Substitutions in a nanobody designed against a Hymenobacter STAS domain-containing protein

The target is a STAS domain-containing protein from Hymenobacter: MPAQTLTIQFGGPPTNQGISVRGTCTTAEEAQCLQEALAKAIARGSDTLWVDCQQLRSVSYVGQQAIFQAEQQARLAHLIIYWCGMSSALIQELSATGLYLLLRSLPATRYQGPESVRQGRATVFEC

The starting nanobody, numbered sequentially along its chain, is: EVQLVESGGGVVQPGGSLRLSCVASRIPVSKRIMAWYRQTPGNQRDWLATIESDGVTDYADSVKGRFTVSRDNAKNTVYLQMNSLRPEDTALYYCRDEINLYWGQGTLVTVSS

Predicted structure:
Amino acid sequence: MPAQTLTIQFGGPPTNQGISVRGTCTTAEEAQCLQEALAKAIARGSDTLWVDCQQLRSVSYVGQQAIFQAEQQARLAHLIIYWCGMSSALIQELSATGLYLLLRSLPATRYQGPESVRQGRATVFEC
Amino acid sequence: EVQLVESGGGVVQPGGSLRLSCVASRIPVSKRIMAWYRQTPGNQRDWLATIESDGVTDYADSVKGRFTVSRDNAKNTVYLQMNSLRPEDTALYYCRDEINLYWGQGTLVTVSS
């Protein structure tokens, strides 16, 4: 199945950066990869991070912990994360644990990050 | 380990030009987001230009139209062409891998009459 493997891409200048997260985040290794990618984007030193979630199908509890930690890191860095284009199934999954209430979620049409990230042309983050 | 080595800095008069080079080892610049920054004493490093893996470039307003970022994938090198230099461009210039947040050692540019 094409969506079984977690794929993360980075793009954009620091003044308009984005990440895409595709596939599933189910294992501890995948969760660590997601945590590291988000942490590095936040450390890059901008005010905003755009996350394209259109092809993110599922996030296990350990992946949700990585998202929670990224939100905490972003708040300490005065950075806003916008989570764009989550499916209704993903929203239900994140709502079941309460994580969704902590996220700034937007429709895919409100994504304002780099298009290279959405189009799959951006740099792959290797774990 | 990843190493980024900048070169090409020097002393130039206002209105002059310089071309900086950043040679990367152990990473292909064609598969990274590469950026140029500069720093004056007592200040944070300021972003100047970015070149993405697909070749898209972006520039800070302060240098747009005067500076051009490019790369030569065969030489694994990123360039910063700096034209119409001004005294306020005097700084230590750094190359950065924006994915892994590795910095080069910097190269000094002095613009002085």

Every structure and effect described here is a computed prediction, not a measurement.

Round 1. Should V56->T, in the binder's CDR2, be included in affinity maturation?

Result: Yes; it is predicted to boost binding. Threonine keeps valine's branched shape and adds a hydroxyl, but neither residue makes lasting contact with the target, so the contacts do not explain the gain. T56 enters the parent sequence, the best design so far.

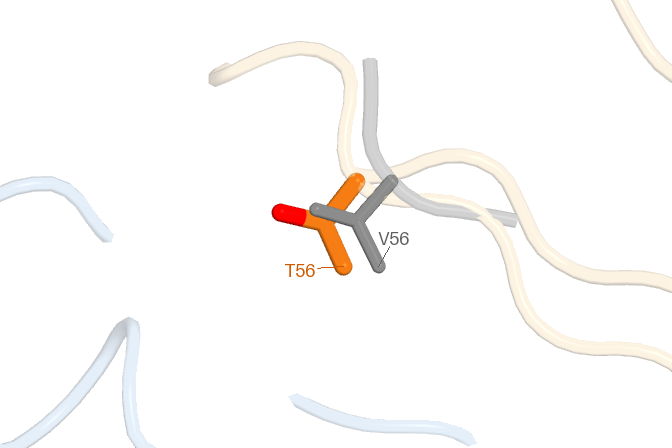
Binder substitution V56->T, with the old side chain gray and the new one orange; target residues, otherwise blue, are too distant to be drawn. In every panel, a dashed line is a polar contact in that particular model; the discussion ignores those that don't recur across predictions.

Round 2. Does I99->R, in CDR3, improve, impair or maintain binding?

Result: It is predicted to impair binding severely. Binder I99 rests against target F10, T123 and F125, whereas the arginine variant cannot be placed reliably on the target. A long, charged side chain probably suits this largely aromatic patch poorly. I99 stays.

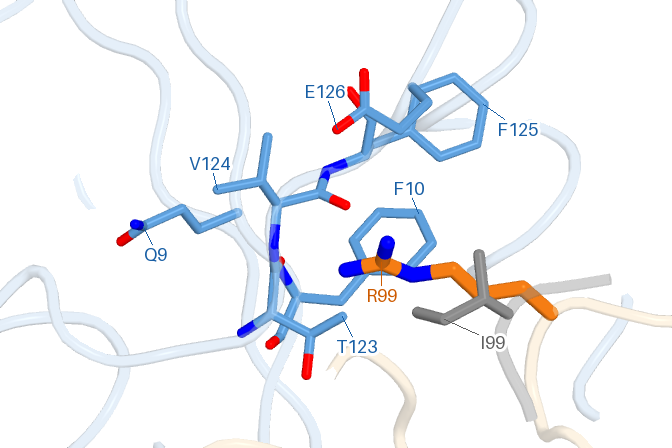
I99->R laid onto the parent's pose, near target F10, T123 and F125.

Round 3. With K31->R/E52->D, in CDR1 and CDR2, is binding tightened or loosened?

Result: Loosened, according to the prediction. Binder position 31 only grazes the target with either residue. Binder E52, however, lies against target G11 and hydrogen-bonds to S116 and the G12 backbone, and aspartate, one carbon shorter, hardly reaches them. Binder T50 also loses target P13, while binder N100 gains a hydrogen bond to target K40. The shortened acid is the likelier cause, though it is not tested alone. Neither substitution is kept.

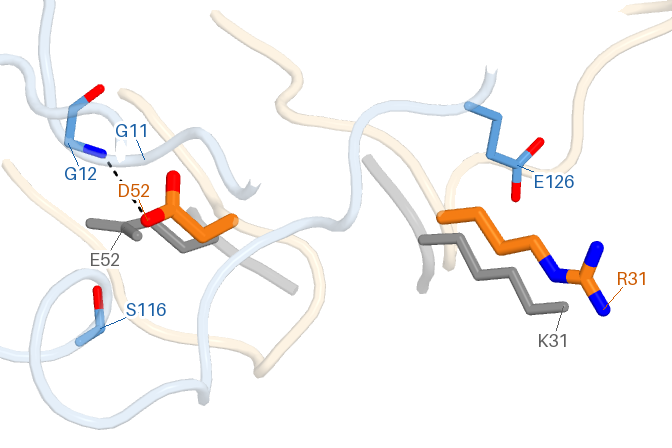
K31->R/E52->D with target G11, G12, S116 and E126.

Round 4. What happens to affinity when T50->L/L101->G is introduced into CDR2 and CDR3?

Result: Predicted affinity falls. Binder L50 meets target P13 as threonine does, but glycine at 101 gives up leucine's contacts with target A43 and R44. Binder I99 picks up target K40 and R44, while binder I33, W47 and E52 lose target G11, T15 and S116, respectively. The missing side chain, the added bulk or both may shift the fit. The parent sequence stands.

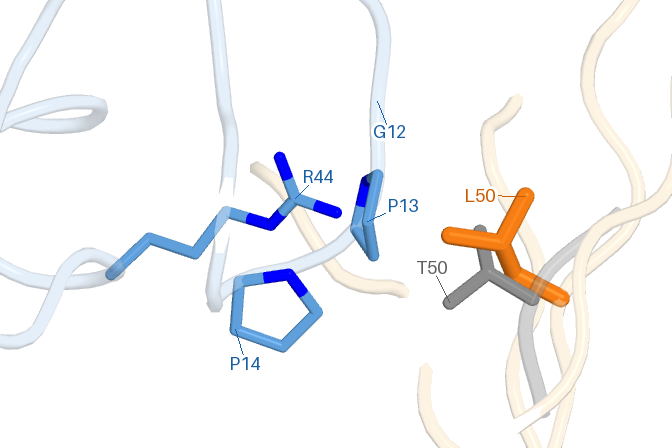
T50->L with target G12, P13, P14 and R44.

Round 5. Does E52->M, in CDR2, make a better binder, a worse one or an equivalent one?

Result: A far worse binder is predicted, with no dependable bound arrangement. Methionine has roughly glutamate's reach but lacks the carboxylate that bonds to target S116 and the G12 backbone. Length alone therefore seems insufficient here, and E52 is retained.

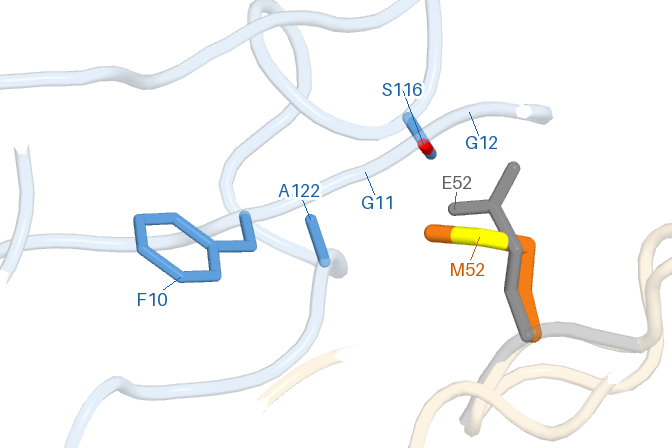
E52->M laid onto the parent's pose, near target G11, G12 and S116.

Round 6. Should I33->D/E52->A, in CDR1 and CDR2, be taken forward?

Result: No; it is expected to undermine binding badly, and no convincing complex emerges. Aspartate puts a charge where binder I33 covers target F10 and G11, and alanine cannot make the hydrogen bonds of binder E52. Either could be enough to explain the loss.

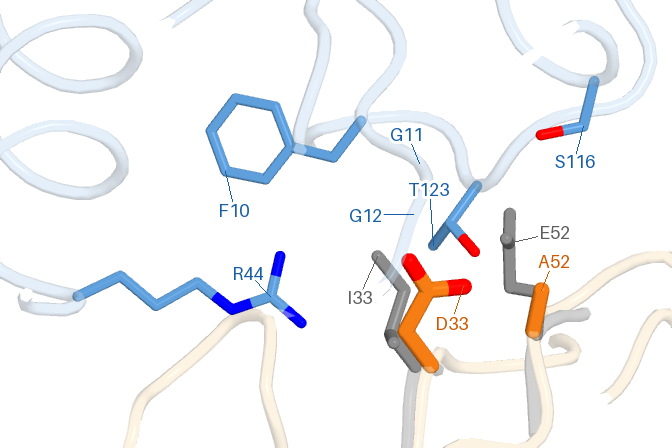
I33->D/E52->A laid onto the parent's pose, near target F10, G11, G12 and S116.

Round 7. Would you expect I33->Q alone to improve, impair or maintain binding?

Result: Modelled binding is greatly impaired, and the binder's placement becomes uncertain. Glutamine is uncharged, so charge cannot be the whole problem at this position. The ring of target F10 and the flat surface at G11 probably call for a nonpolar partner. The parent sequence keeps I33.

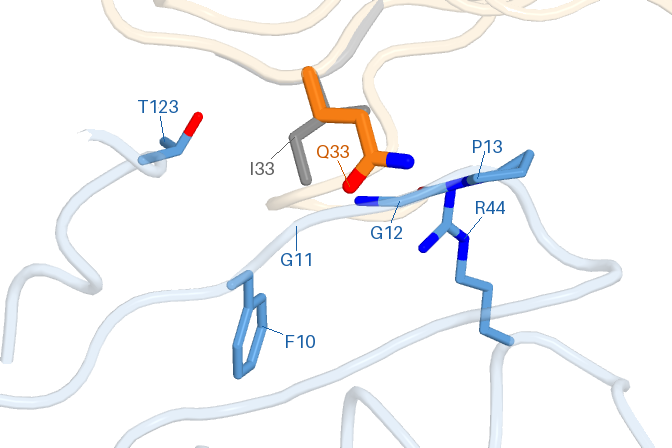
I33->Q laid onto the parent's pose, near target F10, G11 and G12.

Round 8. With T50->W/I99->F, in CDR2 and CDR3, does binding tighten or loosen?

Result: It loosens sharply in the prediction, which finds no trustworthy pose. Binder T50 already touches target P13, and binder I99 sits against target F10, T123 and F125. Large rings may overcrowd these sites, though their separate effects are unknown. Both substitutions are dropped.

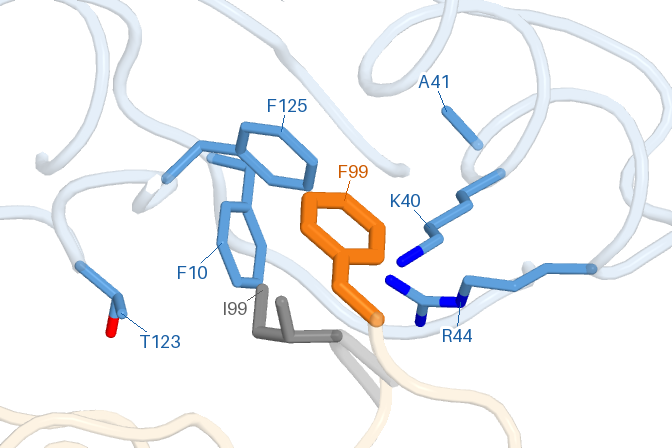
I99->F with target F10, K40, R44, T123 and F125.

Round 9. How does affinity respond to D58->Y in CDR2?

Result: Computed affinity rises. Binder D58 contacts only target P13, whereas tyrosine spreads over both G12 and P13. Aromatic rings often stack well on proline and on the exposed backbone of glycine, which plausibly accounts for the gain. Y58 joins the parent sequence.

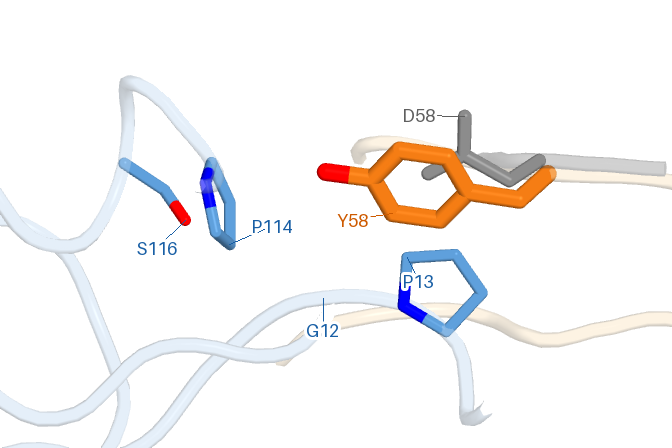
D58->Y with target G12, P13, P114 and S116.

Round 10. Is the binder better, worse or equivalent with K31->N/R32->N in CDR1?

Result: Better, as modelled. Both original residues merely brush target T123. Binder N31 remains peripheral, but the backbone of N32 now hydrogen-bonds to target T123, and binder S53 gains a bond to that residue's backbone. Shorter, neutral side chains may let the loop settle against the target strand. The credit belongs to the pair, and both are carried forward.

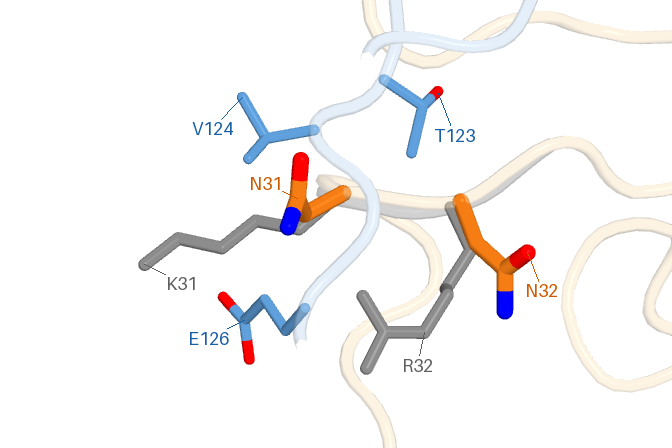
K31->N/R32->N with target T123, V124 and E126.

Round 11. Does I33->L/S53->G, in CDR1 and CDR2, belong in affinity maturation?

Result: It is optional; predicted binding is about the same. Leucine preserves the nonpolar contact with target F10 and G11. Glycine forfeits serine's hydrogen bonds to target T123, and the backbone bond to that residue passes from binder N32 to N31. The strand apparently remains adequately held. The parent sequence is unchanged.

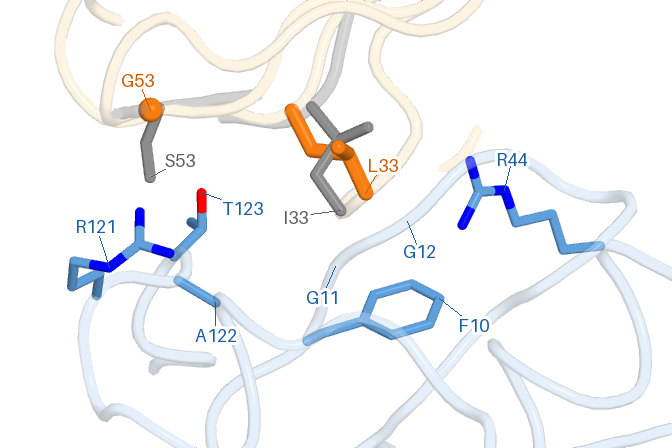
I33->L/S53->G with target F10, G11, R121 and T123.

Round 12. Is binding improved, impaired or maintained by S53->T/Y58->F in CDR2?

Result: Impaired, by the prediction. Binder T53 still touches and hydrogen-bonds to target T123 but loses the bond to its backbone, and binder N32 loses its bond there too. Phenylalanine, lacking tyrosine's hydroxyl, keeps target P13 but not G12. Either the added methyl or the missing hydroxyl could be responsible, and neither substitution is adopted.

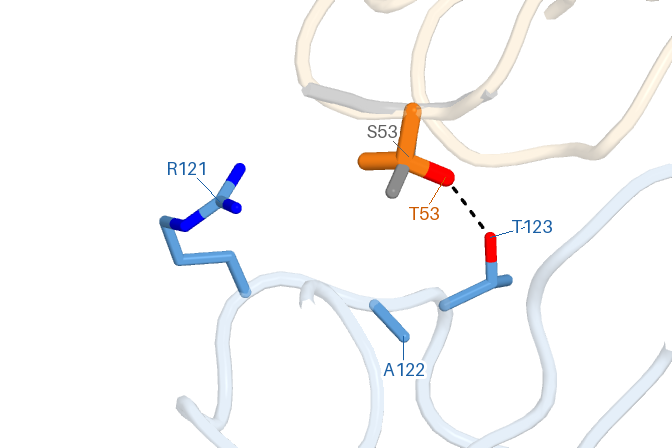
S53->T with target R121, A122 and T123.

Round 13. Does L101->M, in CDR3, tighten or loosen binding?

Result: Seemingly neither, as computed. In the current parent, binder L101 lies against target K40, A43 and R44. Methionine keeps only K40, and the salt bridge from binder E98 to target R44 disappears. The contacts do not explain why these losses cost so little. The substitution is not taken up in this round.

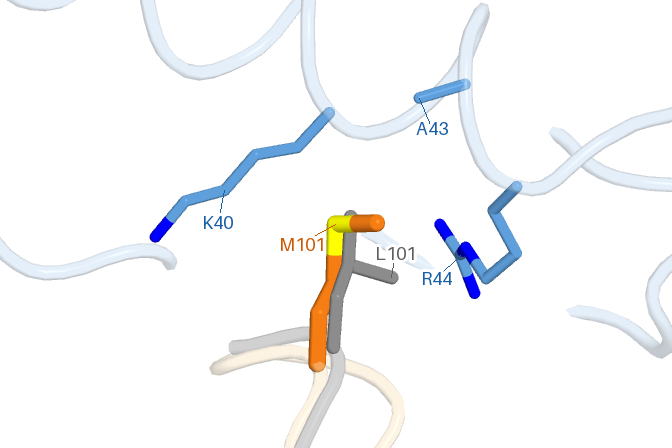
L101->M with target K40, A43 and R44.

Round 14. What happens to affinity when S53->G is introduced alone?

Result: Predicted affinity holds steady. Binder S53 nestles against target T123 and hydrogen-bonds to it, while glycine scarcely reaches it. Those bonds may bring little net benefit, since the same groups can bond to water when unbound. S53 remains in the parent sequence.

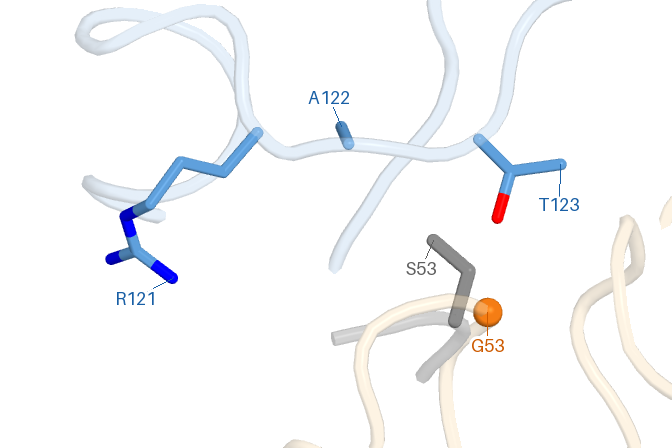
S53->G with target R121, A122 and T123.

Round 15. How would you rate N31->S/T50->I, in CDR1 and CDR2: better, worse or equivalent?

Result: A worse binder is predicted. Binder position 31 stays marginal, while I50 adds target G12 to the P13 contact and binder I33 gains target T123. However, the backbone-mediated bonds linking binder N32 and S53 to target T123 vanish, binder W47 loses target T15, and binder R96 approaches the like-charged target R44. The extra packing may come with a poorer overall fit, though neither substitution is isolated. Both are set aside.

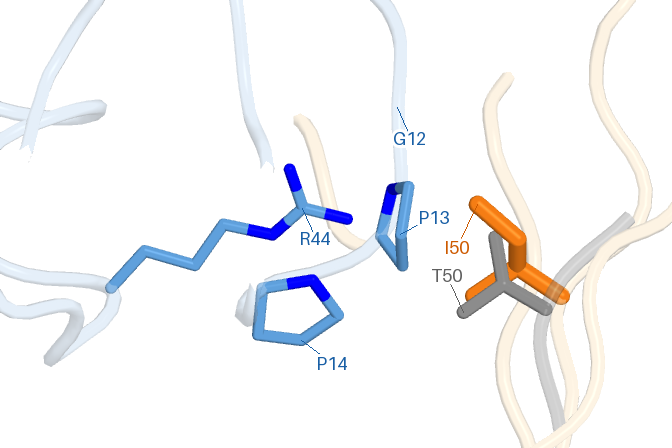
T50->I with target G12, P13, P14 and R44.

Round 16. Should I33->L/L101->M, in CDR1 and CDR3, go into affinity maturation?

Result: Yes; the pair is predicted to strengthen binding. Binder L33 keeps target F10 and G11, and binder M101 again holds target K40 while releasing A43 and R44. New hydrogen bonds join binder S53 to the backbone of target R121, and the backbone of binder I99 to target K40. Since L101->M is neutral alone and I33->L is neutral alongside S53->G, the two may cooperate to reseat the loops. Both are kept.

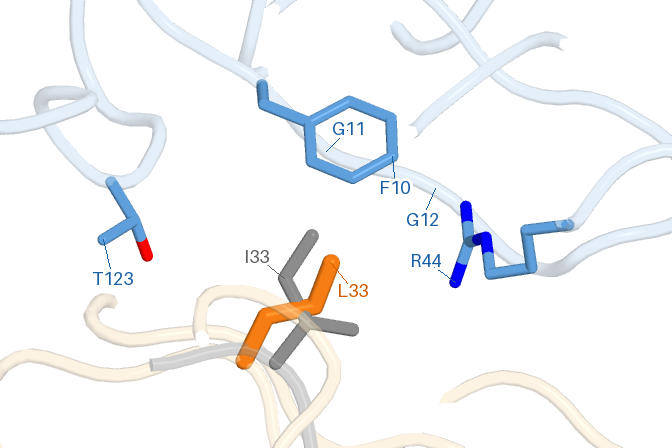
I33->L with target F10, G11, G12, R44 and T123.

The best design overall carries K31->N/R32->N/I33->L/V56->T/D58->Y/L101->M. Its interface is confidently modelled, and it is predicted to bind far better than the starting nanobody.

Its sequence is: EVQLVESGGGVVQPGGSLRLSCVASRIPVSNNLMAWYRQTPGNQRDWLATIESDGTTYYADSVKGRFTVSRDNAKNTVYLQMNSLRPEDTALYYCRDEINMYWGQGTLVTVSS

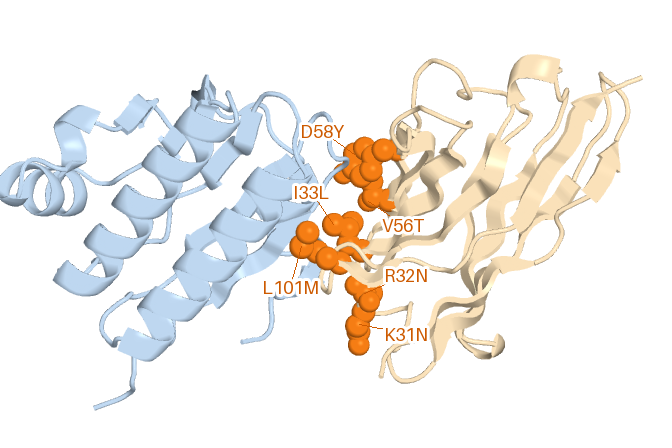
The whole final complex, with the target pale blue, the binder pale orange and the side chains that differ from the start as orange spheres.

Against this target, the predictions favor medium-sized aliphatic side chains around target F10: leucine or isoleucine at binder position 33, and isoleucine at 99. Along the target's G11 to T15 stretch, they favor a binder glutamate at 52, which combines reach with hydrogen bonding, and a tyrosine at 58, alongside the unvaried framework W47.

At the target strand around T123, the favored binder has asparagines at 31 and 32 and a small residue, serine or glycine, at 53; in the final model, binder D54 also forms a salt bridge with target R121. At the target helix, binder E98 pairs with target R44, and leucine or methionine at binder 101 covers target K40, with methionine preferred when paired with L33. Threonine is favored at binder 56 despite having no lasting contact.

The predictions argue against polar residues at binder 33, arginine at 99 and loss of the glutamate at 52. Larger residues at 50, phenylalanine at 99, glycine at 101 and S53->T/Y58->F also appear only in poorer designs, although each of those substitutions is seen only together with another.